# Fitting a minibinder to a mixed polar and aromatic site on a bacterial endonuclease

Polar groups on a protein surface already have a partner in water, so a binder that covers them must replace the hydrogen bonds it displaces. This site on a bacterial endonuclease posed that problem alongside another: its asparagines and charged side chains lay among aromatic rings, which call for nonpolar neighbours.

Target sequence: MNTFEKLYKELKRKYGPPKGQWSLWCKRPKTNKERGKVIIGAILTQRTNWRNVELAIKNLNQAKINSLQDIFRRGPKKIENLIKPSGFYKAKAQYLFNLAKFIIKNYGSLEKMKKEKTEKLKEELLQLKGIGPETADSILLYALDKPIFVIDEYTRRLVKKRKLAKNLSYNFLQKLFEKNLRKDFKLYQDFHALIVIDGKARFG

Starting minibinder, 76 residues: MRKTLTPQEQTLLELALETIRNERAAAGLPALDEEDSEFFRRALRRFFLAGGKVRSEFSFDLFVERARRLFREYKQ

Predicted complex (target, then binder):
């Protein structure tokens, strides 16, 4: 068992089954509405914390905006005030609308989008304004069950603390994790979530 | 040395202050009075003027936690 597999088992023993954000994001299988909710959360969490995202999601639910199709039908102006708790709400509303429009126009549904190759989907997502590599890979991994490992600041801090690598660039670390783990989206979802949980627990 | 925040930094400052207010309300704590709100604004502003950046959930939480720590020391 290599160091990465040992780290996964260590974190799994320490934190147990997923809670909060991760009860949905690591849920398997997901309905198409649940996949859409993960995507909405991935956009809303940019440059804020998950508690603020929960406030925004609560407002959306109360307004009966529960899917990417709802966002597309309503348009970005209708959701701006609802997502205000997440900050940058005019930009985020436009990002959500653009992403919903892209998915509906090019794939029709998340079920059909999920069948497309990971590399093509990543290229397409990265072309959308407001979607960088971390957000794109979060959507691919957690909403579309693609075996692509997500690298965030919690990942980098853990790698540095545990001396797993000196190079902390996104692409290098992504390849490092994927090379040392079996290619399994279920493992990737659980492991990345545990890294964030551990980082937040030690942070506070 | 710059004296003003960018529009994005101002948005993040107000988001952080609102985060603290919501957190206090959820805990049943009194709303911040004007003096305490101004203390948080000064602390949050100083972070950016010293070159701090908020680019992720991690850095947002660090940003808020630093302001909380300074406030606890101020009230002691």
């Amino acid at each position: 068992m290599n160091t990465f597999e040992k780290l996964y088992k260590e974190l799994k023993r320490k934190y147990g089954p997923p809670k909060g954000q991760w009860s949905l994001w690591c849920k398997r299988p997901k309905t198409n509405k649940e996949r859409g909710k993960v995507i909405i959360g991935a956009i809303l969490t940019q440059r804020t914390n998950w508690r603020n995202v929960e406030l925004a999601i609560k407002n959306l639910n109360q307004a009966k905006i529960n899917s990417l199709q709802d966002i597309f039908r309503r348009g970005p102006k209708k959701i701006e005030n609802l997502i205000k708790p997440s900050g940058f709400y005019k930009a985020k509303a436009q990002y959500l609308f653009n992403l919903a429009k892209f998915i509906i126009k090019n794939y029709g549904s998340l079920e059909k989008m999920k069948k497309e190759k990971t590399e093509k989907l990543k290229e397409e997502l990265l072309q959308l304004k407001g979607i960088g590599p971390e957000t794109a890979d979060s959507i691919l991994l957690y909403a579309l069950d693609k075996p692509i490992f997500v690298i965030d600041e919690y990942t980098r801090r853990l790698v540095k603390k545990r001396k797993l690598a000196k190079n902390l660039s996104y692409n290098f670390l992504q390849k490092l994790f994927e090379k040392n783990l079996r290619k399994d989206f279920k493992l990737y979802q659980d492991f990345h979530a545990l890294i964030v949980i551990d980082g937040k627990a030690r942070f506070g | 040395m710059r004296k003003t925040l960018t529009p994005q930094e101002q948005t993040l400052l107000e988001l952080a202050l609102e985060t603290i207010r919501n957190e206090r309300a959820a805990a049943g704590l009194p709303a911040l009075d004007e003096e305490d709100s101004e203390f948080f604004r000064r602390a949050l502003r100083r972070f950016f003027l010293a070159g701090g950046k908020v680019r992720s959930e991690f850095s947002f939480d660090l940003f808020v936690e630093r302001a909380r720590r300074l406030f606890r020391e101020y009230k002691q």

Every structure and effect on binding described here was computed with a predictive model, and none was measured.

The binder met the target through helix 1, helix 3 and the loop before helix 3. Each candidate carried one swap and was compared with the reference, the best design up to that point.

## Helix 3 and the loop leading into it

S56Q lengthened a binder loop serine that only grazed the target's Arg47 and Glu153. The candidate ranked far worse than the starting design. The model could not place it reliably, so no contacts explained the result, though glutamine may have been too large for the space.

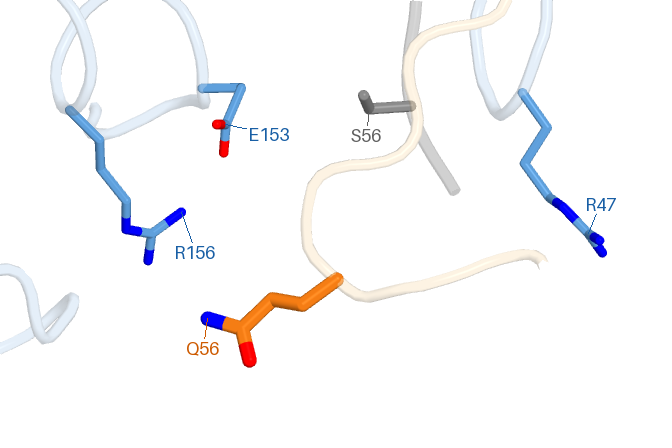
S56Q laid onto the reference pose, with the old side chain in gray, the new one in orange, and target Arg47, Glu153 and Arg156 in blue. Throughout, dashed lines are the polar contacts of just the one model drawn; the description keeps to bonds found in a majority of the models.

In helix 3, D61L replaced an aspartate that hydrogen-bonded to target Asn49 and lay against target Phe203. Predicted affinity decreased sharply, and again the binding arrangement was uncertain. Leucine could suit an aromatic neighbour, but its inability to bond to the asparagine probably mattered more.

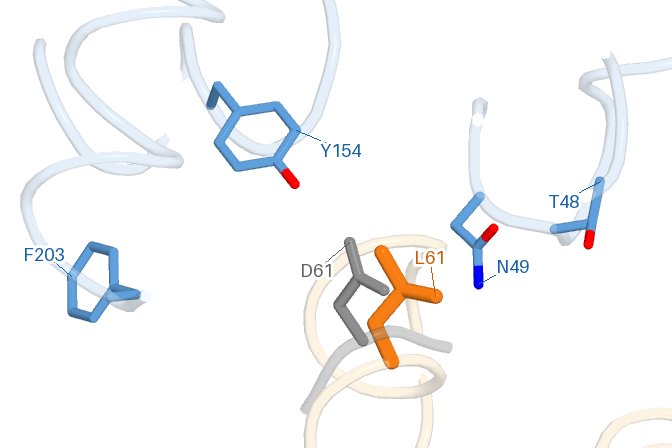
D61L with target Thr48, Asn49, Tyr154 and Phe203.

## Helix 1 opposite target Arg47

Binder Gln8 made a hydrogen bond to target Arg47 and rested against target Phe88. With Q8D, the design was predicted to bind more tightly, and it became the reference. Asp8 kept the ring contact and formed a salt bridge with the arginine, suggesting that a full negative charge suited this partner better than a neutral amide.

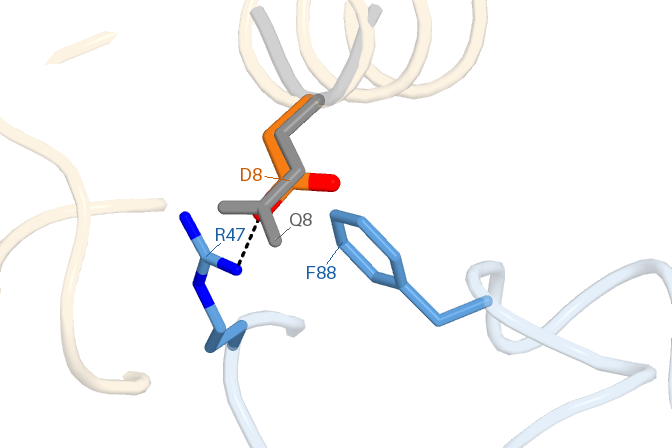
Q8D with target Arg47 and Phe88.

D8R reversed the charge of that salt-bridging aspartate. This candidate ranked far worse, so Asp8 stayed. Arg8 still touched target Phe88 but put a positive charge beside target Arg47, which also lost its hydrogen bond to the backbone of binder Val54. Repulsion was the likely cause.

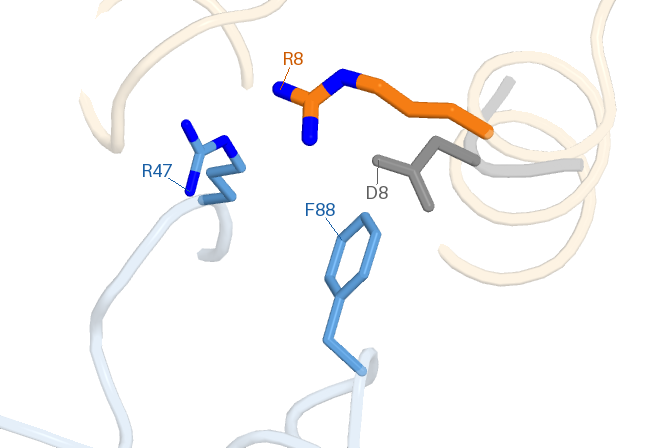
D8R with target Arg47 and Phe88.

## Around the target's asparagines

F60M exchanged the binder's Phe60 ring, which lay against target Thr48 and Asn49, for a flexible nonpolar chain. The result was a large decrease in predicted affinity. Methionine reached the same residues, but binder Glu57 lost its contacts with them and its hydrogen bond to the backbone of target Trp50. New contacts, including a bond from Glu57 to target Thr45, apparently did not compensate. The rigid ring may have held its neighbours in position.

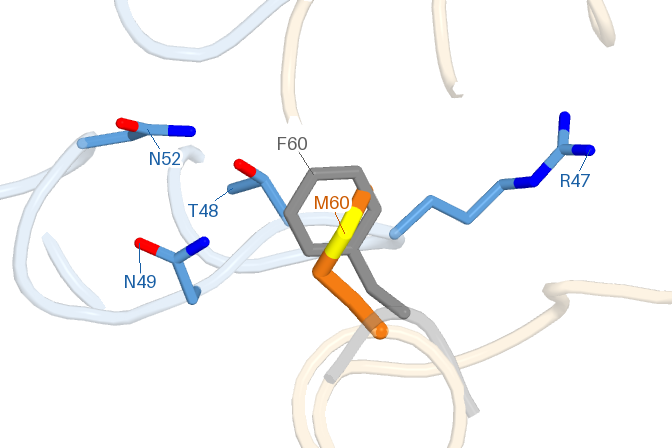
F60M with target Arg47, Thr48, Asn49 and Asn52.

On helix 1, T19Q replaced a threonine hydrogen-bonded to target Asn52. The candidate was predicted to bind much more weakly. Glutamine bonded to target Asn49 instead and touched target Arg51, while binder Glu57 gained contact with target Lys200. The shorter side chain's bond to Asn52 was perhaps worth more than these additions.

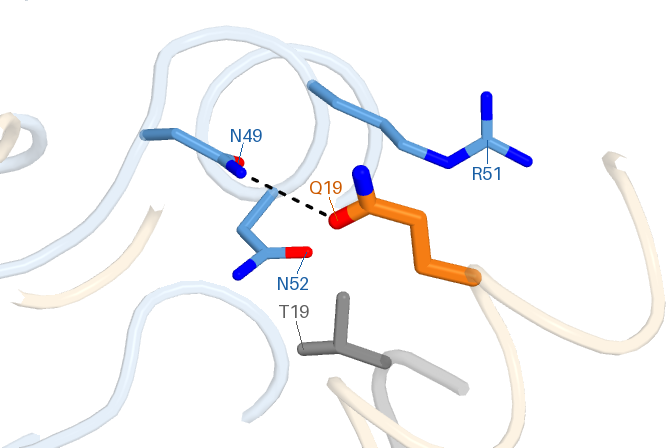
T19Q with target Asn49, Arg51 and Asn52.

## Helix 3 opposite target Lys200 and Phe203

L62R put a charged residue in place of a binder leucine that touched target Phe203. The ranking was essentially unchanged, and the reference kept leucine. Arginine hydrogen-bonded to the backbone of Phe203, while binder Asp61 lost contact with that residue, so gains and losses may have cancelled.

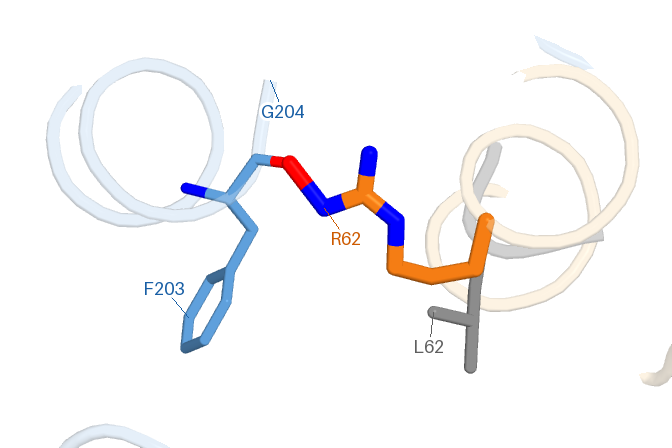
L62R with target Phe203 and Gly204.

Binder Glu57 lay against target Thr48 and Asn49, bonded to the backbone of target Trp50 and formed a salt bridge with target Lys200. E57D shortened it by one carbon. Predicted affinity fell steeply, and the model found no dependable placement. Since the charge was preserved, reach was probably what aspartate lacked.

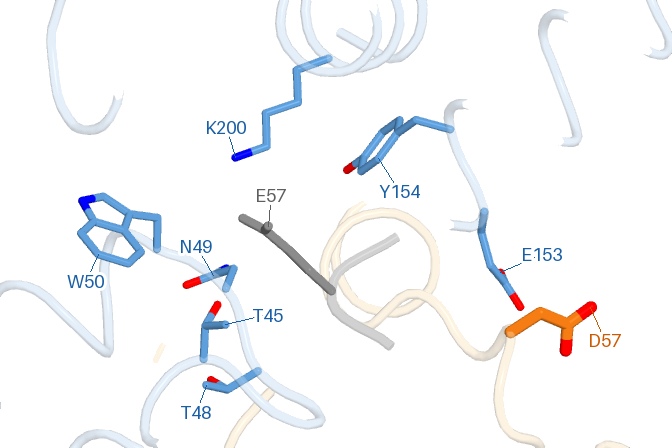
E57D laid onto the reference pose, with target residues including Thr48, Asn49, Trp50 and Lys200.

## Along the target's loops

L12I moved the branch point of a binder side chain that touched target Arg47 and Phe88. The candidate ranked worse. Isoleucine retained only the Phe88 contact, and the backbone bond from binder Val54 to Arg47 disappeared. Branching nearer the backbone may have fitted this spot less well, despite similar size and hydrophobicity.

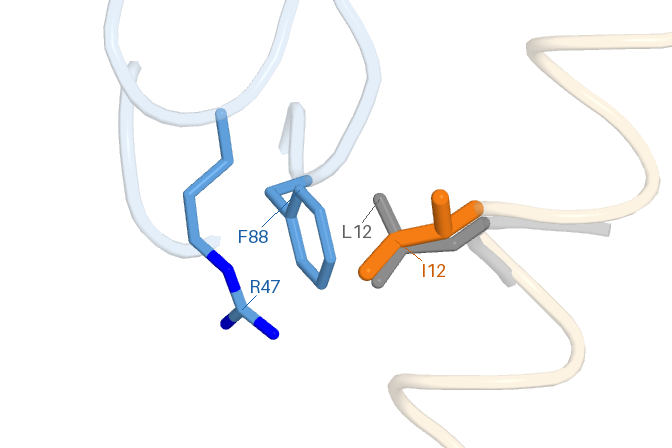
L12I with target Arg47 and Phe88.

D8T removed the charge from binder Asp8, which paired with target Arg47 beside target Phe88. Weaker binding was predicted. Threonine kept the ring contact without the salt bridge, consistent with a preference for negative over neutral, and neutral over positive, at this position.

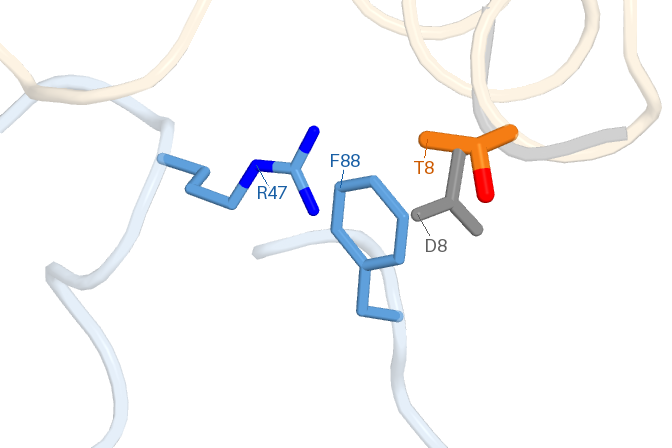
D8T with target Arg47 and Phe88.

F60Q put an amide where the binder's ring met target Thr48 and Asn49. It ranked far below the reference. Gln60 touched only Thr48, and Asn49 also lost its contact with binder Glu57 and its hydrogen bond to binder Asp61. As with methionine, new bonds formed elsewhere, but removing the ring seemed to unsettle the surrounding polar network.

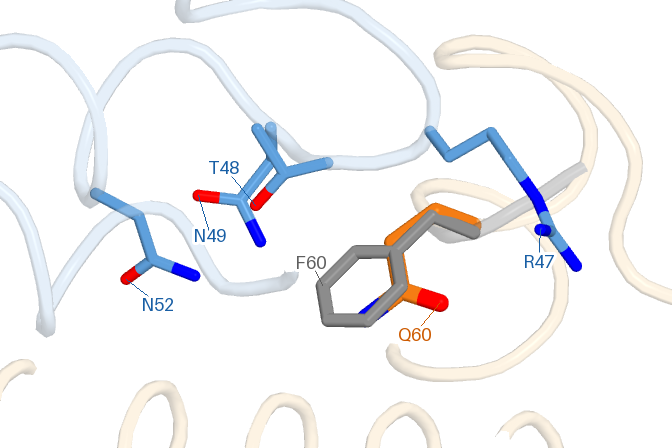
F60Q with target Arg47, Thr48, Asn49 and Asn52.

## The helical patch around target Tyr154

Binder Phe58 nestled among the target's Glu153, Tyr154, Arg157 and Phe203. The swap F58Q brought a large decrease in predicted affinity. Glutamine lost the Arg157 contact and, although it reached the others, probably covered them less well than a broad ring.

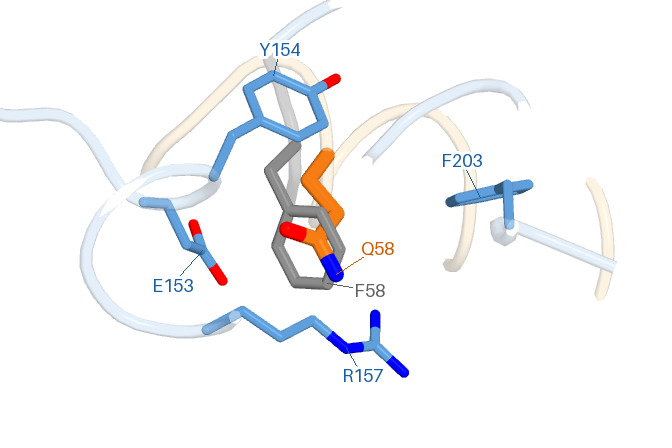
F58Q with target Glu153, Tyr154, Arg157 and Phe203.

F58E placed an acid in the same ring's position. This candidate also ranked worse than the reference, though the drop was smaller. Glutamate touched target Glu153 and Tyr154 and formed a salt bridge with target Arg157, but lost target Phe203. The bridge may have partly offset both the missing ring and repulsion from Glu153.

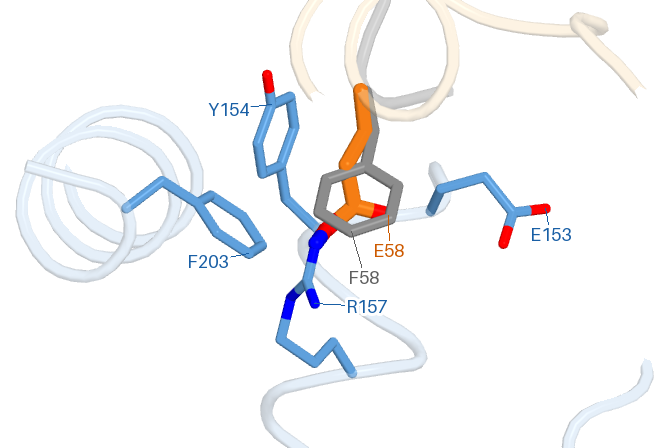
F58E with target Glu153, Tyr154, Arg157 and Phe203.

## Around target Arg47 and Thr48

In the binder's loop, R55F replaced an arginine that had only glancing contact with target Arg47. Predicted affinity hardly moved, and Arg55 was retained. Phenylalanine merely brushed target Arg47 and Glu153, suggesting that neither side chain contributed much.

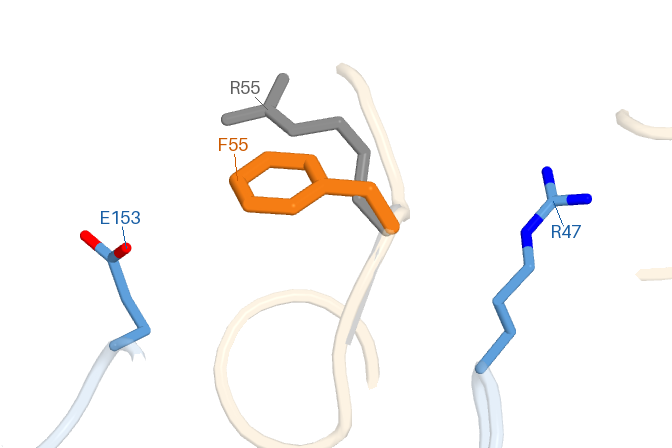
R55F with target Arg47 and Glu153.

L15H introduced a polar ring on helix 1, where leucine lay against target Ser86 and Gly87. Predicted affinity increased, and this candidate became the reference. Histidine kept those contacts, added one with target Thr48, and hydrogen-bonded to both Thr48 and target Asn52. Elsewhere, binder Glu57 settled against target Lys200, and binder Val54 lost its backbone bond to target Arg47, which was evidently dispensable here. Histidine probably helped by filling the space while also satisfying polar groups, as leucine could not.

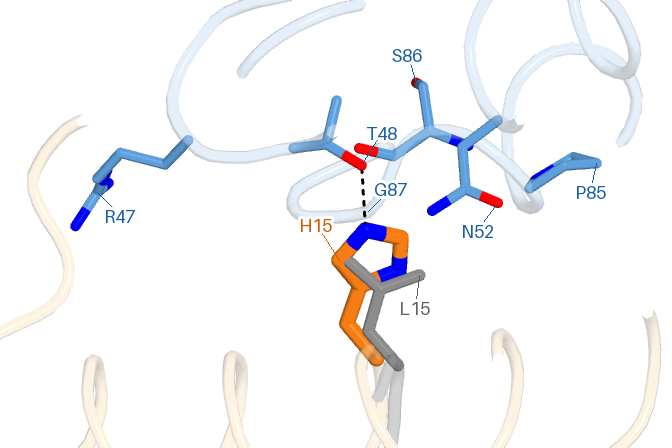
L15H with target residues including Thr48, Asn52, Ser86 and Gly87.

In this reference, binder Phe60 touched target Arg47 as well as Thr48 and Asn49. F60R replaced it with a long, positively charged chain. The candidate was predicted to bind far more weakly and could not be positioned with any certainty. Loss of the ring was a plausible cause, perhaps compounded by repulsion from Arg47.

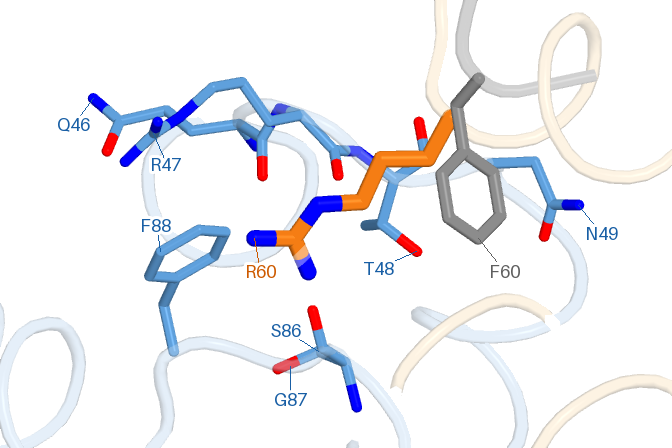
F60R laid onto the reference pose, with target residues including Arg47, Thr48, Asn49 and Phe88.

## The interface as a whole

The best design carried Q8D and L15H. It ranked far better than the start, and its interface was modelled with confidence.

Final sequence: MRKTLTPDEQTLLEHALETIRNERAAAGLPALDEEDSEFFRRALRRFFLAGGKVRSEFSFDLFVERARRLFREYKQ

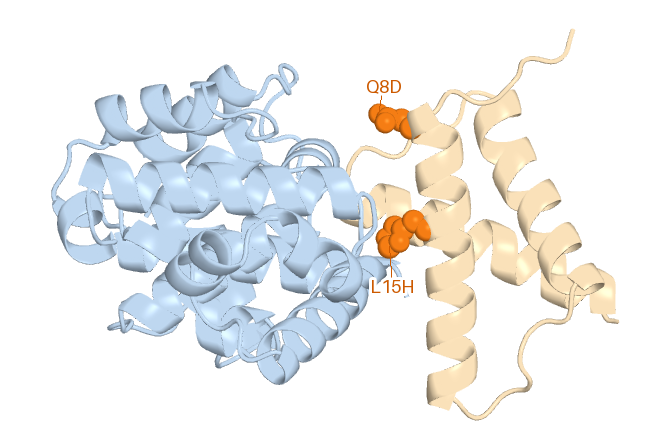
The final complex, with the target in pale blue, the binder in pale orange and the side chains that differ from the start as orange spheres.

On binder helix 1, the predictions favored aspartate at position 8 to pair with target Arg47, and histidine at 15 to combine close packing with hydrogen bonds to target Thr48 and Asn52. They preferred leucine to isoleucine at 12, beside target Phe88, and threonine to glutamine at 19, beside target Asn52.

On binder helix 3, they favored acids interleaved with aromatic rings: Glu57 long enough to reach the target's Trp50 backbone and Lys200, Phe58 against the patch around target Tyr154, Phe60 over target Thr48 and Asn49, and Asp61 bonded to that asparagine. Binder positions 55 and 62 each tolerated the one swap tried.

The predictions argued against a positive charge at binder position 8, enlarging Ser56 to glutamine, shortening Glu57, making Asp61 nonpolar, or trading either phenylalanine for a flexible chain. Overall, they favored a binder that kept its rings against the target and met the polar groups around them with partners of matching charge and length.